# Side-chain changes in a minibinder against a Burkholderiales cyclase

The surface this minibinder covered on a cyclase from Burkholderiales ran across several helices and the loops beside them, mixing aromatic and aliphatic side chains with charged ones. The 64-residue binder met it mainly with its third helix, helped by the second helix and a loop. All structures and binding outcomes here were predicted from computed complexes, and none was measured.

Target sequence: MYIDLTLSIDIQDPIIAKASADPDSYMSRGHIGTHLDVYGGQAFPPAHYCMRRGLLIDARDAGDEIGLTVLAGREFQAGDFLIFHTGHLARHVYGSRPYYQNQPKFSWDLVRHLAERDTGFIGLDFPGMRPGPEHNTADRIVGSRGGYVIENLANVDRLHAQAGDRTFLVCTGWTGFQGSTGLSCRVVAHLD

Starting binder: SLEEVAEMYIEEMFSESQKDRVRELLEEHRDDVKENYKTPELMKEWMQMFKWQITYEQIILENQ

Backbone model:
């Protein structure tokens, strides 16, 4: 069974069309829809990251700040693709004011812990690990350990319903745009 | 100084309608910026992210 975790974008949506065309908008710089971040001159993910062992972390009841307690009872390994399920993208329209203003965030302890565990991919069904300017700092912490953040994952609720606590395979492809800080990507889960 | 570099980038990169917002964000995150964005190059990268974010906020407000 394949579940496509890639957000479908309507390029004719007025906000999307305007933001994508404005050179001063982050959307025109590759930060649109399902994408991975490569800040601060970070190299692209290694090619073998295209196939990772994946698992879900249930964060639906964590509130505004997601702490270490969401990892309780979950075992994962270095290089894993951890997908955090908050339900945020299911509740708010992508690109809307509430989608950004009401976003969940990781505690700094969680960001540091995921980096220290050498997590391969951190998948989010929301805009980023931390809002606003803290976004880059959080991404750099993870990136210093060879990890990457993938933002705006769709269908994470459907994936969670099918997979539960099981591990699965995640296929990820990204654009080769040197000099961009955001790389559009395709993300597909494969369940046995 | 890092503060002088930040003010140079504010004057160079931001419109008048954006300057109060970026100064507000710099003060809100002062310790993070001081700890993690210690060079002019890193400061510029941080400022570019704010330029993109503030511009997007303005686009959203214009299309409400």
């Amino acid at each position: 069974m394949y579940i496509d975790l890639t957000l479908s974008i309507d390029i004719q949506d007025p906000i999307i069309a305007k933001a994508s065309a404005d050179p001063d908008s982050y959307m025109s710089r590759g930060h649109i829809g399902t994408h991975l971040d490569v800040y601060g001159g970070q190299a692209f993910p290694p090619a073998h990251y295209c196939m990772r062992r994946g698992l879900l972390i249930d964060a639906r009841d964590a509130g505004d700040e997601i702490g270490l307690t969401v990892l309780a009872g979950r075992e994962f390994q270095a290089g894993d693709f951890l997908i955090f399920h908050t339900g945020h993208l299911a509740r708010h329209v992508y690109g809307s004011r509430p989608y950004y203003q009401n976003q969940p965030k990781f505690s700094w302890d969680l960001v540091r812990h995921l980096a220290e565990r050498d997590t391969g991919f951190i998948g989010l069904d929301f805009p980023g690990m931390r809002p606003g300017p803290e976004h880059n700092t959080a991404d750099r912490i993870v990136g210093s350990r060879g990890g990457y953040v993938i933002e705006n994952l769709a269908n994470v609720d459907r994936l969670h319903a099918q997979a539960g606590d099981r591990t699965f395979l995640v296929c990820t492809g990204w654009t080769g745009f040197q000099g961009s800080t955001g790389l559009s990507c395709r993300v597909v889960a494969h369940l046995d | 100084s890092l503060e002088e570099v930040a003010e140079m980038y504010i004057e160079e990169m931001f419109s008048e309608s954006q300057k109060d917002r970026v100064r507000e964000l710099l003060e809100e995150h002062r310790d993070d910026v001081k700890e993690n964005y210690k060079t002019p190059e890193l400061m510029k990268e941080w400022m570019q992210m704010f330029k993109w974010q503030i511009t997007y906020e303005q686009i959203i407000l214009e299309n409400q």

Each round mutated the parent, meaning the best binder so far, and was compared with it.

## Round 1: Trp52Lys and Tyr56Trp

Trp52Lys with Tyr56Trp was predicted to be detrimental to binding. In the parent, Trp52 lay against the target's Asp24, Ser25, Tyr26 and Arg29, with a backbone hydrogen bond to Asp24. Its helix 3 neighbor Tyr56 nestled among target Ile15, Ala19, Tyr26, Met27 and Tyr100 and hydrogen-bonded to the Gly95 backbone. The variant could not be placed reliably, and neither mutation could be blamed alone.

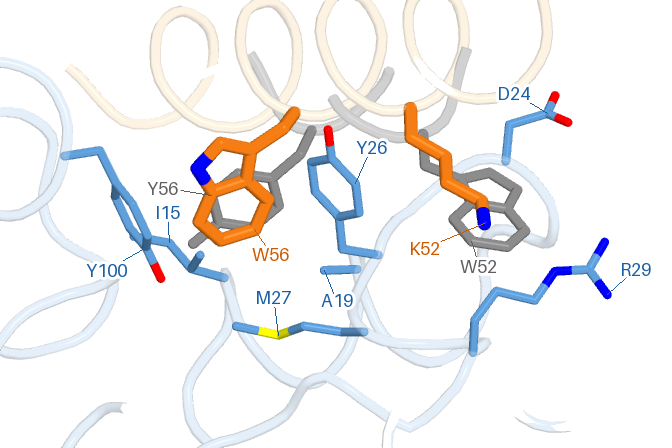
Trp52Lys and Tyr56Trp near target Ile15, Asp24, Tyr26, Arg29 and Tyr100, with old side chains gray, new ones orange and target residues blue. Dashes in these pictures mark polar contacts in a single prediction; the text counts only contacts that most of the models share.

## Round 2: Glu45Asp and Ile59Val

Glu45Asp with Ile59Val lowered predicted affinity. On helix 3, Glu45 had formed a salt bridge with target Arg140, while Ile59 touched target Lys18, Ala19 and Asp22. Both replacements are one carbon smaller, so lost reach was plausible, but the modeled complex was too uncertain to show it.

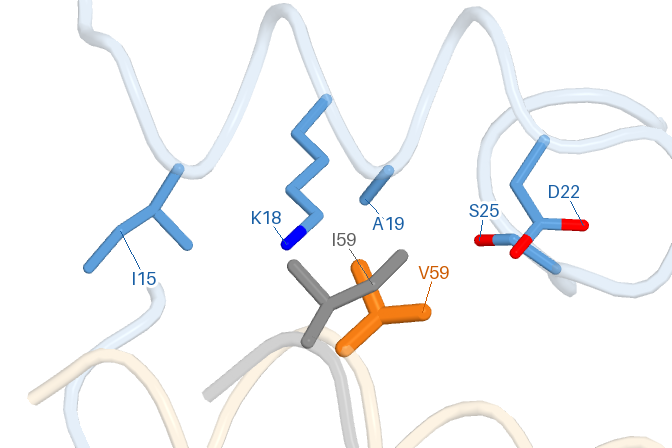
Ile59Val beside target Ile15, Lys18, Ala19 and Asp22.

## Round 3: Tyr56Val

Tyr56Val was expected to make the design bind worse. No dependable pose emerged. Valine has neither tyrosine's ring nor its hydroxyl, so it probably could not fill the space between target Ile15, Met27 and Tyr100 or keep the bond to Gly95.

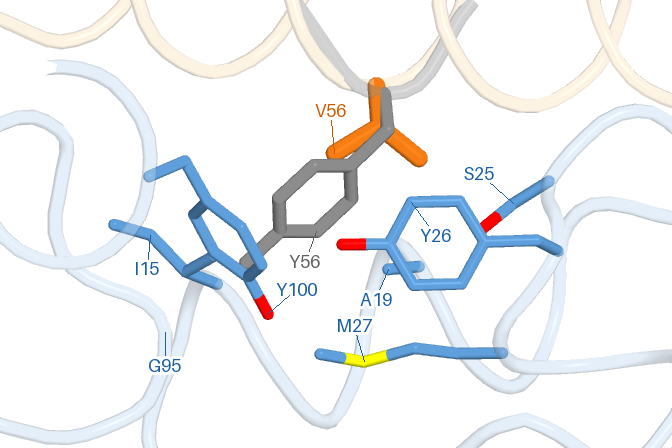
Tyr56Val laid onto the parent's pose, among target Ile15, Met27, Gly95 and Tyr100.

## Round 4: Glu45Trp

The Glu45Trp variant underperformed the parent in predicted binding. Its placement was uncertain, but a bulky neutral ring cannot form glutamate's salt bridge with target Arg140, which may explain the loss.

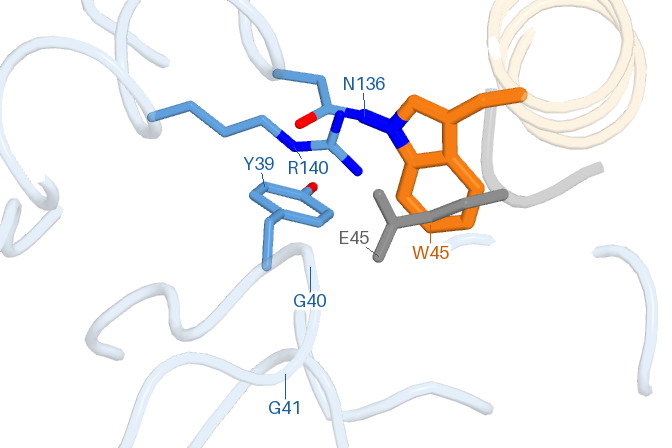
Glu45Trp near target Tyr39, Asn136 and Arg140.

## Round 5: Asp32Leu

For predicted binding, Asp32Leu was about neutral and was not kept. This helix 2 position exchanged a hydrogen bond with target Thr137 for packing against Trp108 and Glu134. The new nonpolar contact may have roughly repaid the lost polar one.

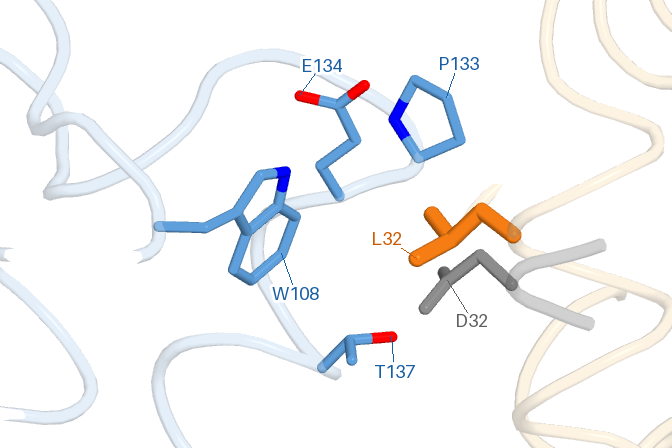
Asp32Leu with target Trp108, Pro133, Glu134 and Thr137.

## Round 6: Gln53Trp

Gln53Trp left computed affinity essentially unchanged. On helix 3, Gln53 had only grazed target Gly132 and Pro133, whereas tryptophan reached target Tyr26. Binder Tyr56 meanwhile lost its own Tyr26 contact and hydrogen-bonded to target Tyr100, and binder Thr55 picked up target Ser25. The rearrangement brought no evident advantage, and the parent stayed.

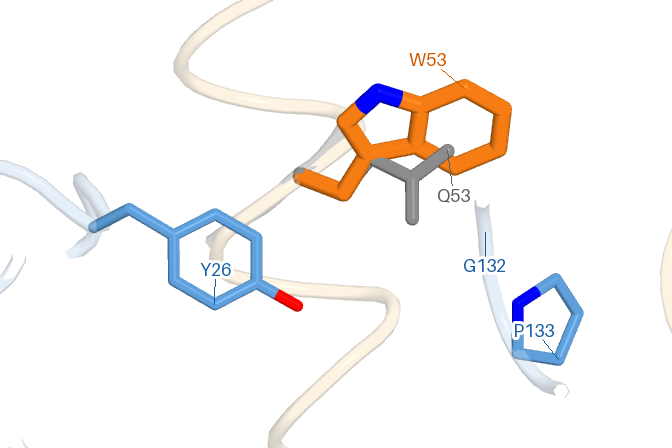
Gln53Trp near target Tyr26, Gly132 and Pro133.

## Round 7: Glu45Asp and Asn63Leu

With Glu45Asp and Asn63Leu, the design was predicted to bind much as before, and neither was kept. The parent's Glu45 paired with target Arg140, and Asn63, near the end of helix 3, touched target Ile15. Without a trustworthy pose or single mutants, two harmless changes could not be told from two that canceled.

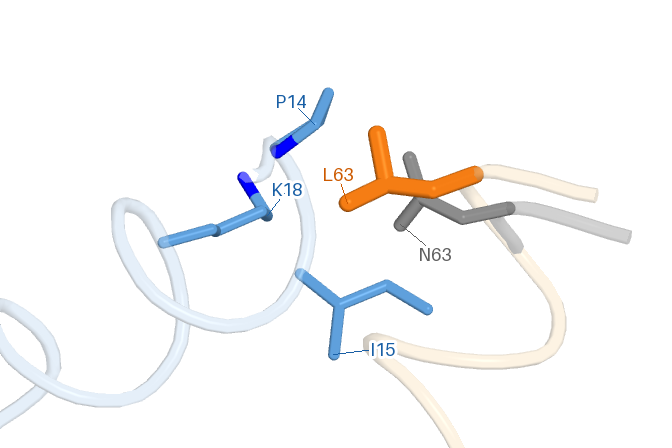
Asn63Leu beside target Pro14, Ile15 and Lys18.

## Round 8: His29Tyr

The His29Tyr variant roughly matched the parent in modeled binding and was set aside. Both rings rested on target Pro133 and Glu134 from helix 2, suggesting that one aromatic side chain could stand in for the other.

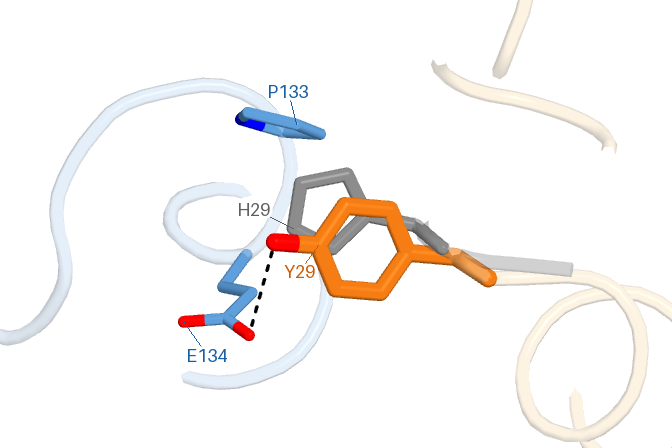
His29Tyr with target Pro133 and Glu134.

## Round 9: Glu45Thr

Glu45Thr was computed to be detrimental to binding. Threonine is short and uncharged, so losing the salt bridge to target Arg140 was again a likely cause, although the variant's position on the target remained unresolved.

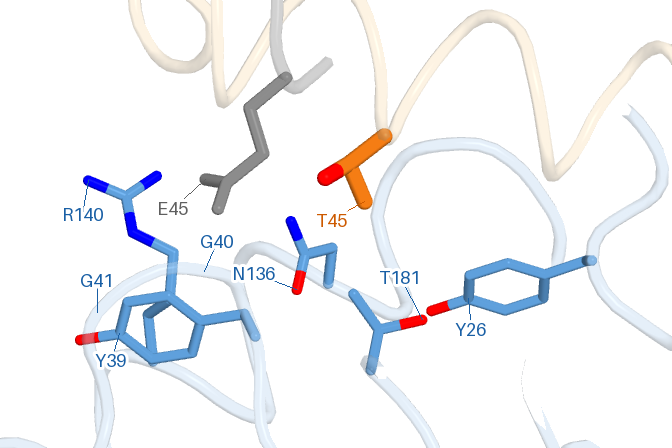
Glu45Thr near target Tyr39, Asn136 and Arg140.

## Round 10: Asp32Phe

Asp32Phe raised predicted affinity greatly, and this variant became the parent. Aspartate's hydrogen bond to target Thr137 gave way to a ring lying against Trp108, Pro133, Glu134 and Thr137. Leucine had reached only part of that patch without a gain, so hydrophobicity alone seemed insufficient. The broad, flat phenyl group probably fitted the surface more fully.

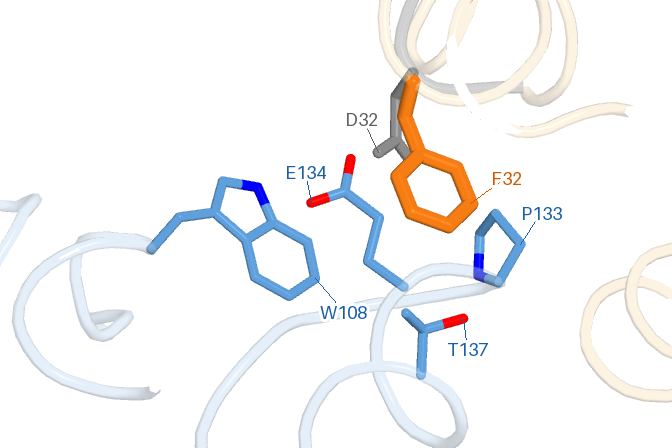
Asp32Phe, with the old binder laid onto the new pose, beside target Trp108, Pro133, Glu134 and Thr137.

## Round 11: Thr55Glu and Ile59Val

Thr55Glu with Ile59Val was predicted to make the design bind far worse. In the parent's helix 3, Thr55 touched target Asp24, and Ile59 covered target Ile15, Lys18 and Ala19. Glutamate might be repelled by Asp24, and valine might loosen the packing. The effects were not separated, and there was no reliable pose in which to check either.

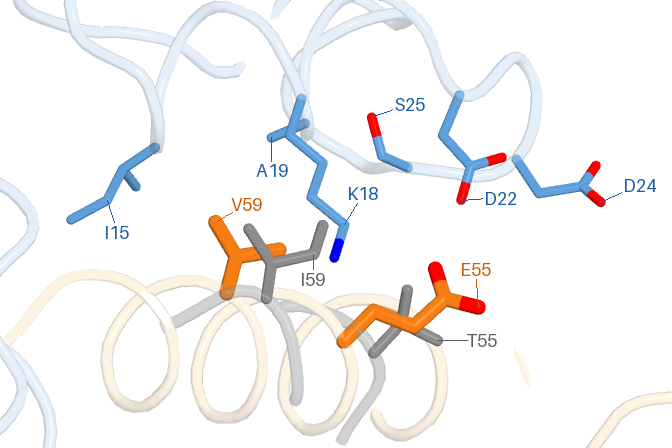
Thr55Glu and Ile59Val near target Ile15, Lys18, Ala19, Asp22 and Asp24.

## Round 12: His29Gln

The His29Gln variant fell far short of the parent in predicted binding. Glutamine still touched target Pro133 but lost histidine's packing and hydrogen bond with Glu134, and contacts around target Tyr26 shifted. Since tyrosine had been tolerated in the earlier parent, a ring may be what this position needs.

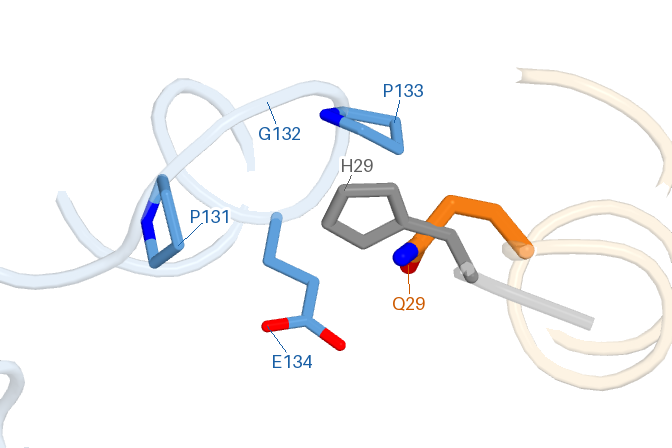
His29Gln with target Pro131, Gly132, Pro133 and Glu134.

## Round 13: Trp46Phe

Trp46Phe was about neutral for modeled binding and was not carried forward. The smaller ring still met target Pro133 from helix 3, so tryptophan's full bulk appeared unnecessary. Binder His29 lost its hydrogen bond to target Glu134 here too, which argued against that bond alone explaining the previous round.

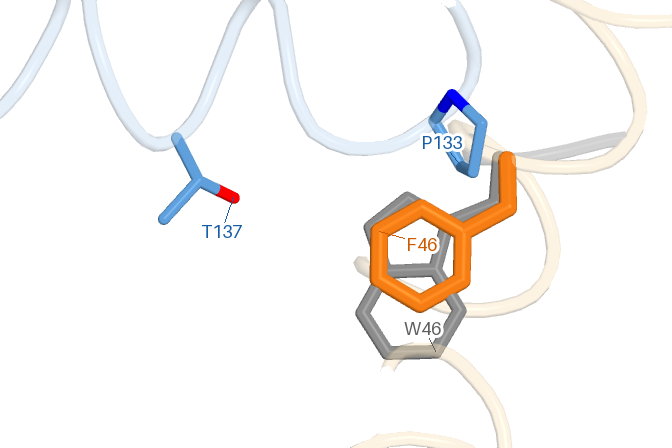
Trp46Phe near target Pro133 and Thr137.

## Round 14: Lys51His

Lys51His sharply lowered computed affinity. Both side chains touched target Asp24 from helix 3, but mostly neutral histidine would complement that acid less well than lysine. Elsewhere, binder Ile59 lost target Ile15 and binder His29 lost its hydrogen bond, while other contacts formed. These changes did not clearly account for so large a drop.

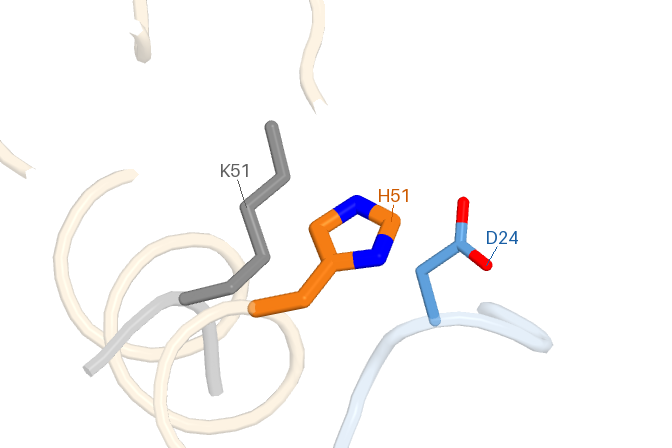
Lys51His beside target Asp24.

## Round 15: Leu61Asp

Leu61Asp was expected to make the design bind better, and it joined Asp32Phe in the parent. Leucine, late in helix 3, had scarcely reached target Arg97, whereas aspartate formed a salt bridge with it. Binder Glu57 also gained packing and a backbone hydrogen bond with that arginine. Giving the positive charge a partner probably drove the gain.

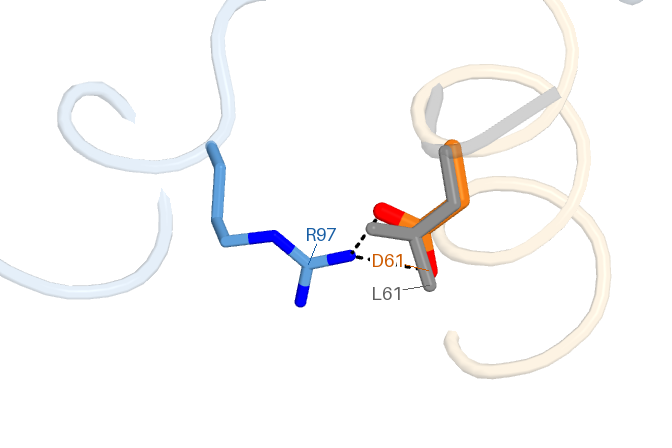
Leu61Asp with target Arg97.

## Round 16: Trp46Leu and Trp52Tyr

The variant with Trp46Leu and Trp52Tyr outperformed the parent in predicted binding, and both mutations were carried forward. Leu46 kept the contact with target Pro133, and Tyr52 kept those with target Asp24, Ser25, Tyr26 and Arg29. Binder loop residue Tyr37 now leaned on Pro133 and hydrogen-bonded to its backbone, while binder His29 let go of target Pro131 and Glu134. Smaller side chains may have let the binder settle differently, but neither mutation could be credited alone.

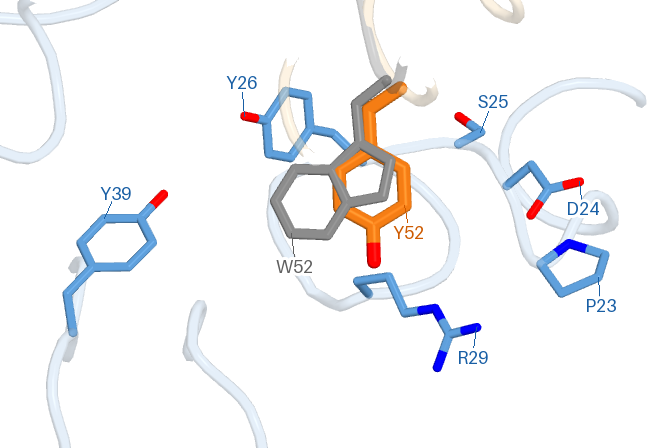
Trp52Tyr among target Asp24, Ser25, Tyr26 and Arg29.

## Round 17: Glu45His

For predicted binding, Glu45His was detrimental. The parent's glutamate held both a hydrogen bond to target Asn136 and the salt bridge to Arg140, while histidine made no lasting contact with the target. Together with the tryptophan and threonine results, this pointed to a preference for an acid.

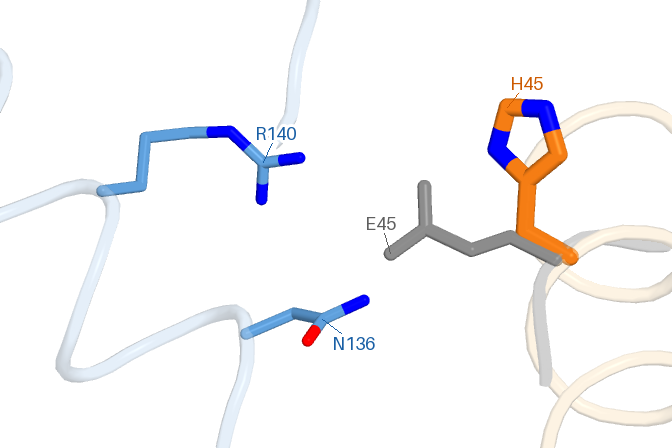
Glu45His near target Asn136 and Arg140.

## Round 18: Tyr52Lys and Thr55Lys

Tyr52Lys with Thr55Lys reduced modeled affinity. Lys55 formed salt bridges with target Asp22 and Asp24, where threonine had simply touched Asp24. Lys52, however, kept only Asp24 of tyrosine's packing partners and brought a positive charge close to target Arg29. Binder Arg21 similarly approached target Arg97, and binder Tyr37 lost its hold on target Pro133. These costs may have outweighed the new salt bridges, though Thr55Lys was never tested alone.

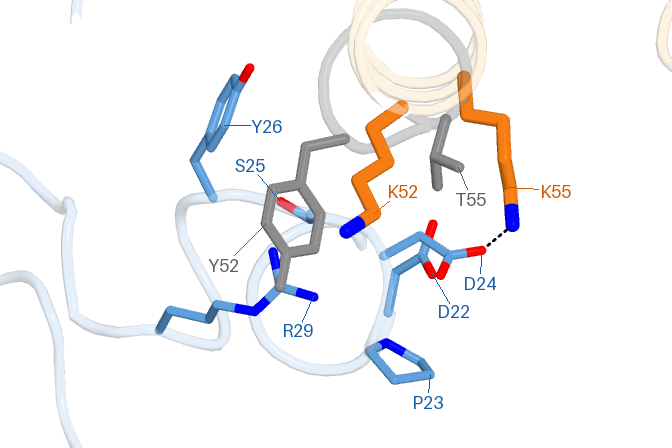
Tyr52Lys and Thr55Lys near target Asp22, Asp24, Tyr26 and Arg29.

## The resulting design and what the target wants

The best design was the round 16 variant, carrying Asp32Phe, Trp46Leu, Trp52Tyr and Leu61Asp. It was predicted to bind far better than the starting binder, and its interface was modeled with confidence.

Final binder: SLEEVAEMYIEEMFSESQKDRVRELLEEHRDFVKENYKTPELMKELMQMFKYQITYEQIIDENQ

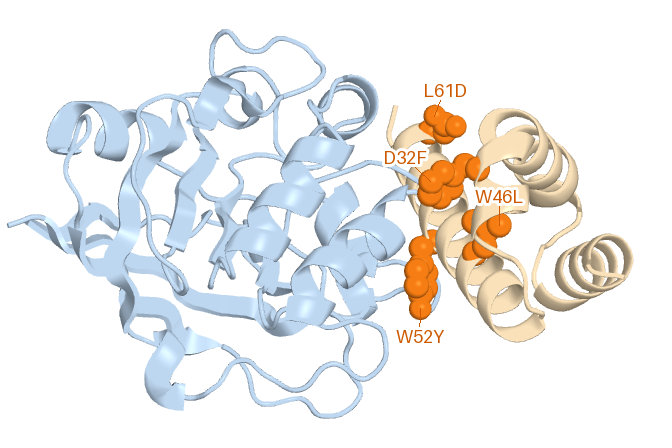
The whole final complex, with the target pale blue, the binder pale orange and side chains that differ from the start as orange spheres.

Around target Trp108 and Pro133, the predictions favored broad nonpolar packing, above all from phenylalanine at binder position 32. A ring seemed preferable at binder position 29, while position 46 accepted hydrophobic side chains of several sizes. Along helix 3, the favored design placed Tyr52 on the target's Asp24 to Arg29 stretch, with Tyr56 and Ile59 against target Ile15 and Ala19. For charges, the predictions favored binder Glu45 opposite target Arg140, Asp61 opposite target Arg97, and Lys51 beside target Asp24.

They disfavored removing the acid at binder position 45, as well as glutamine at 29, histidine at 51 and valine at 56. Lysine at 52, glutamate or lysine at 55, tryptophan at 56 and valine at 59 appeared only in double mutants with weaker predicted binding, so the case against each was less certain.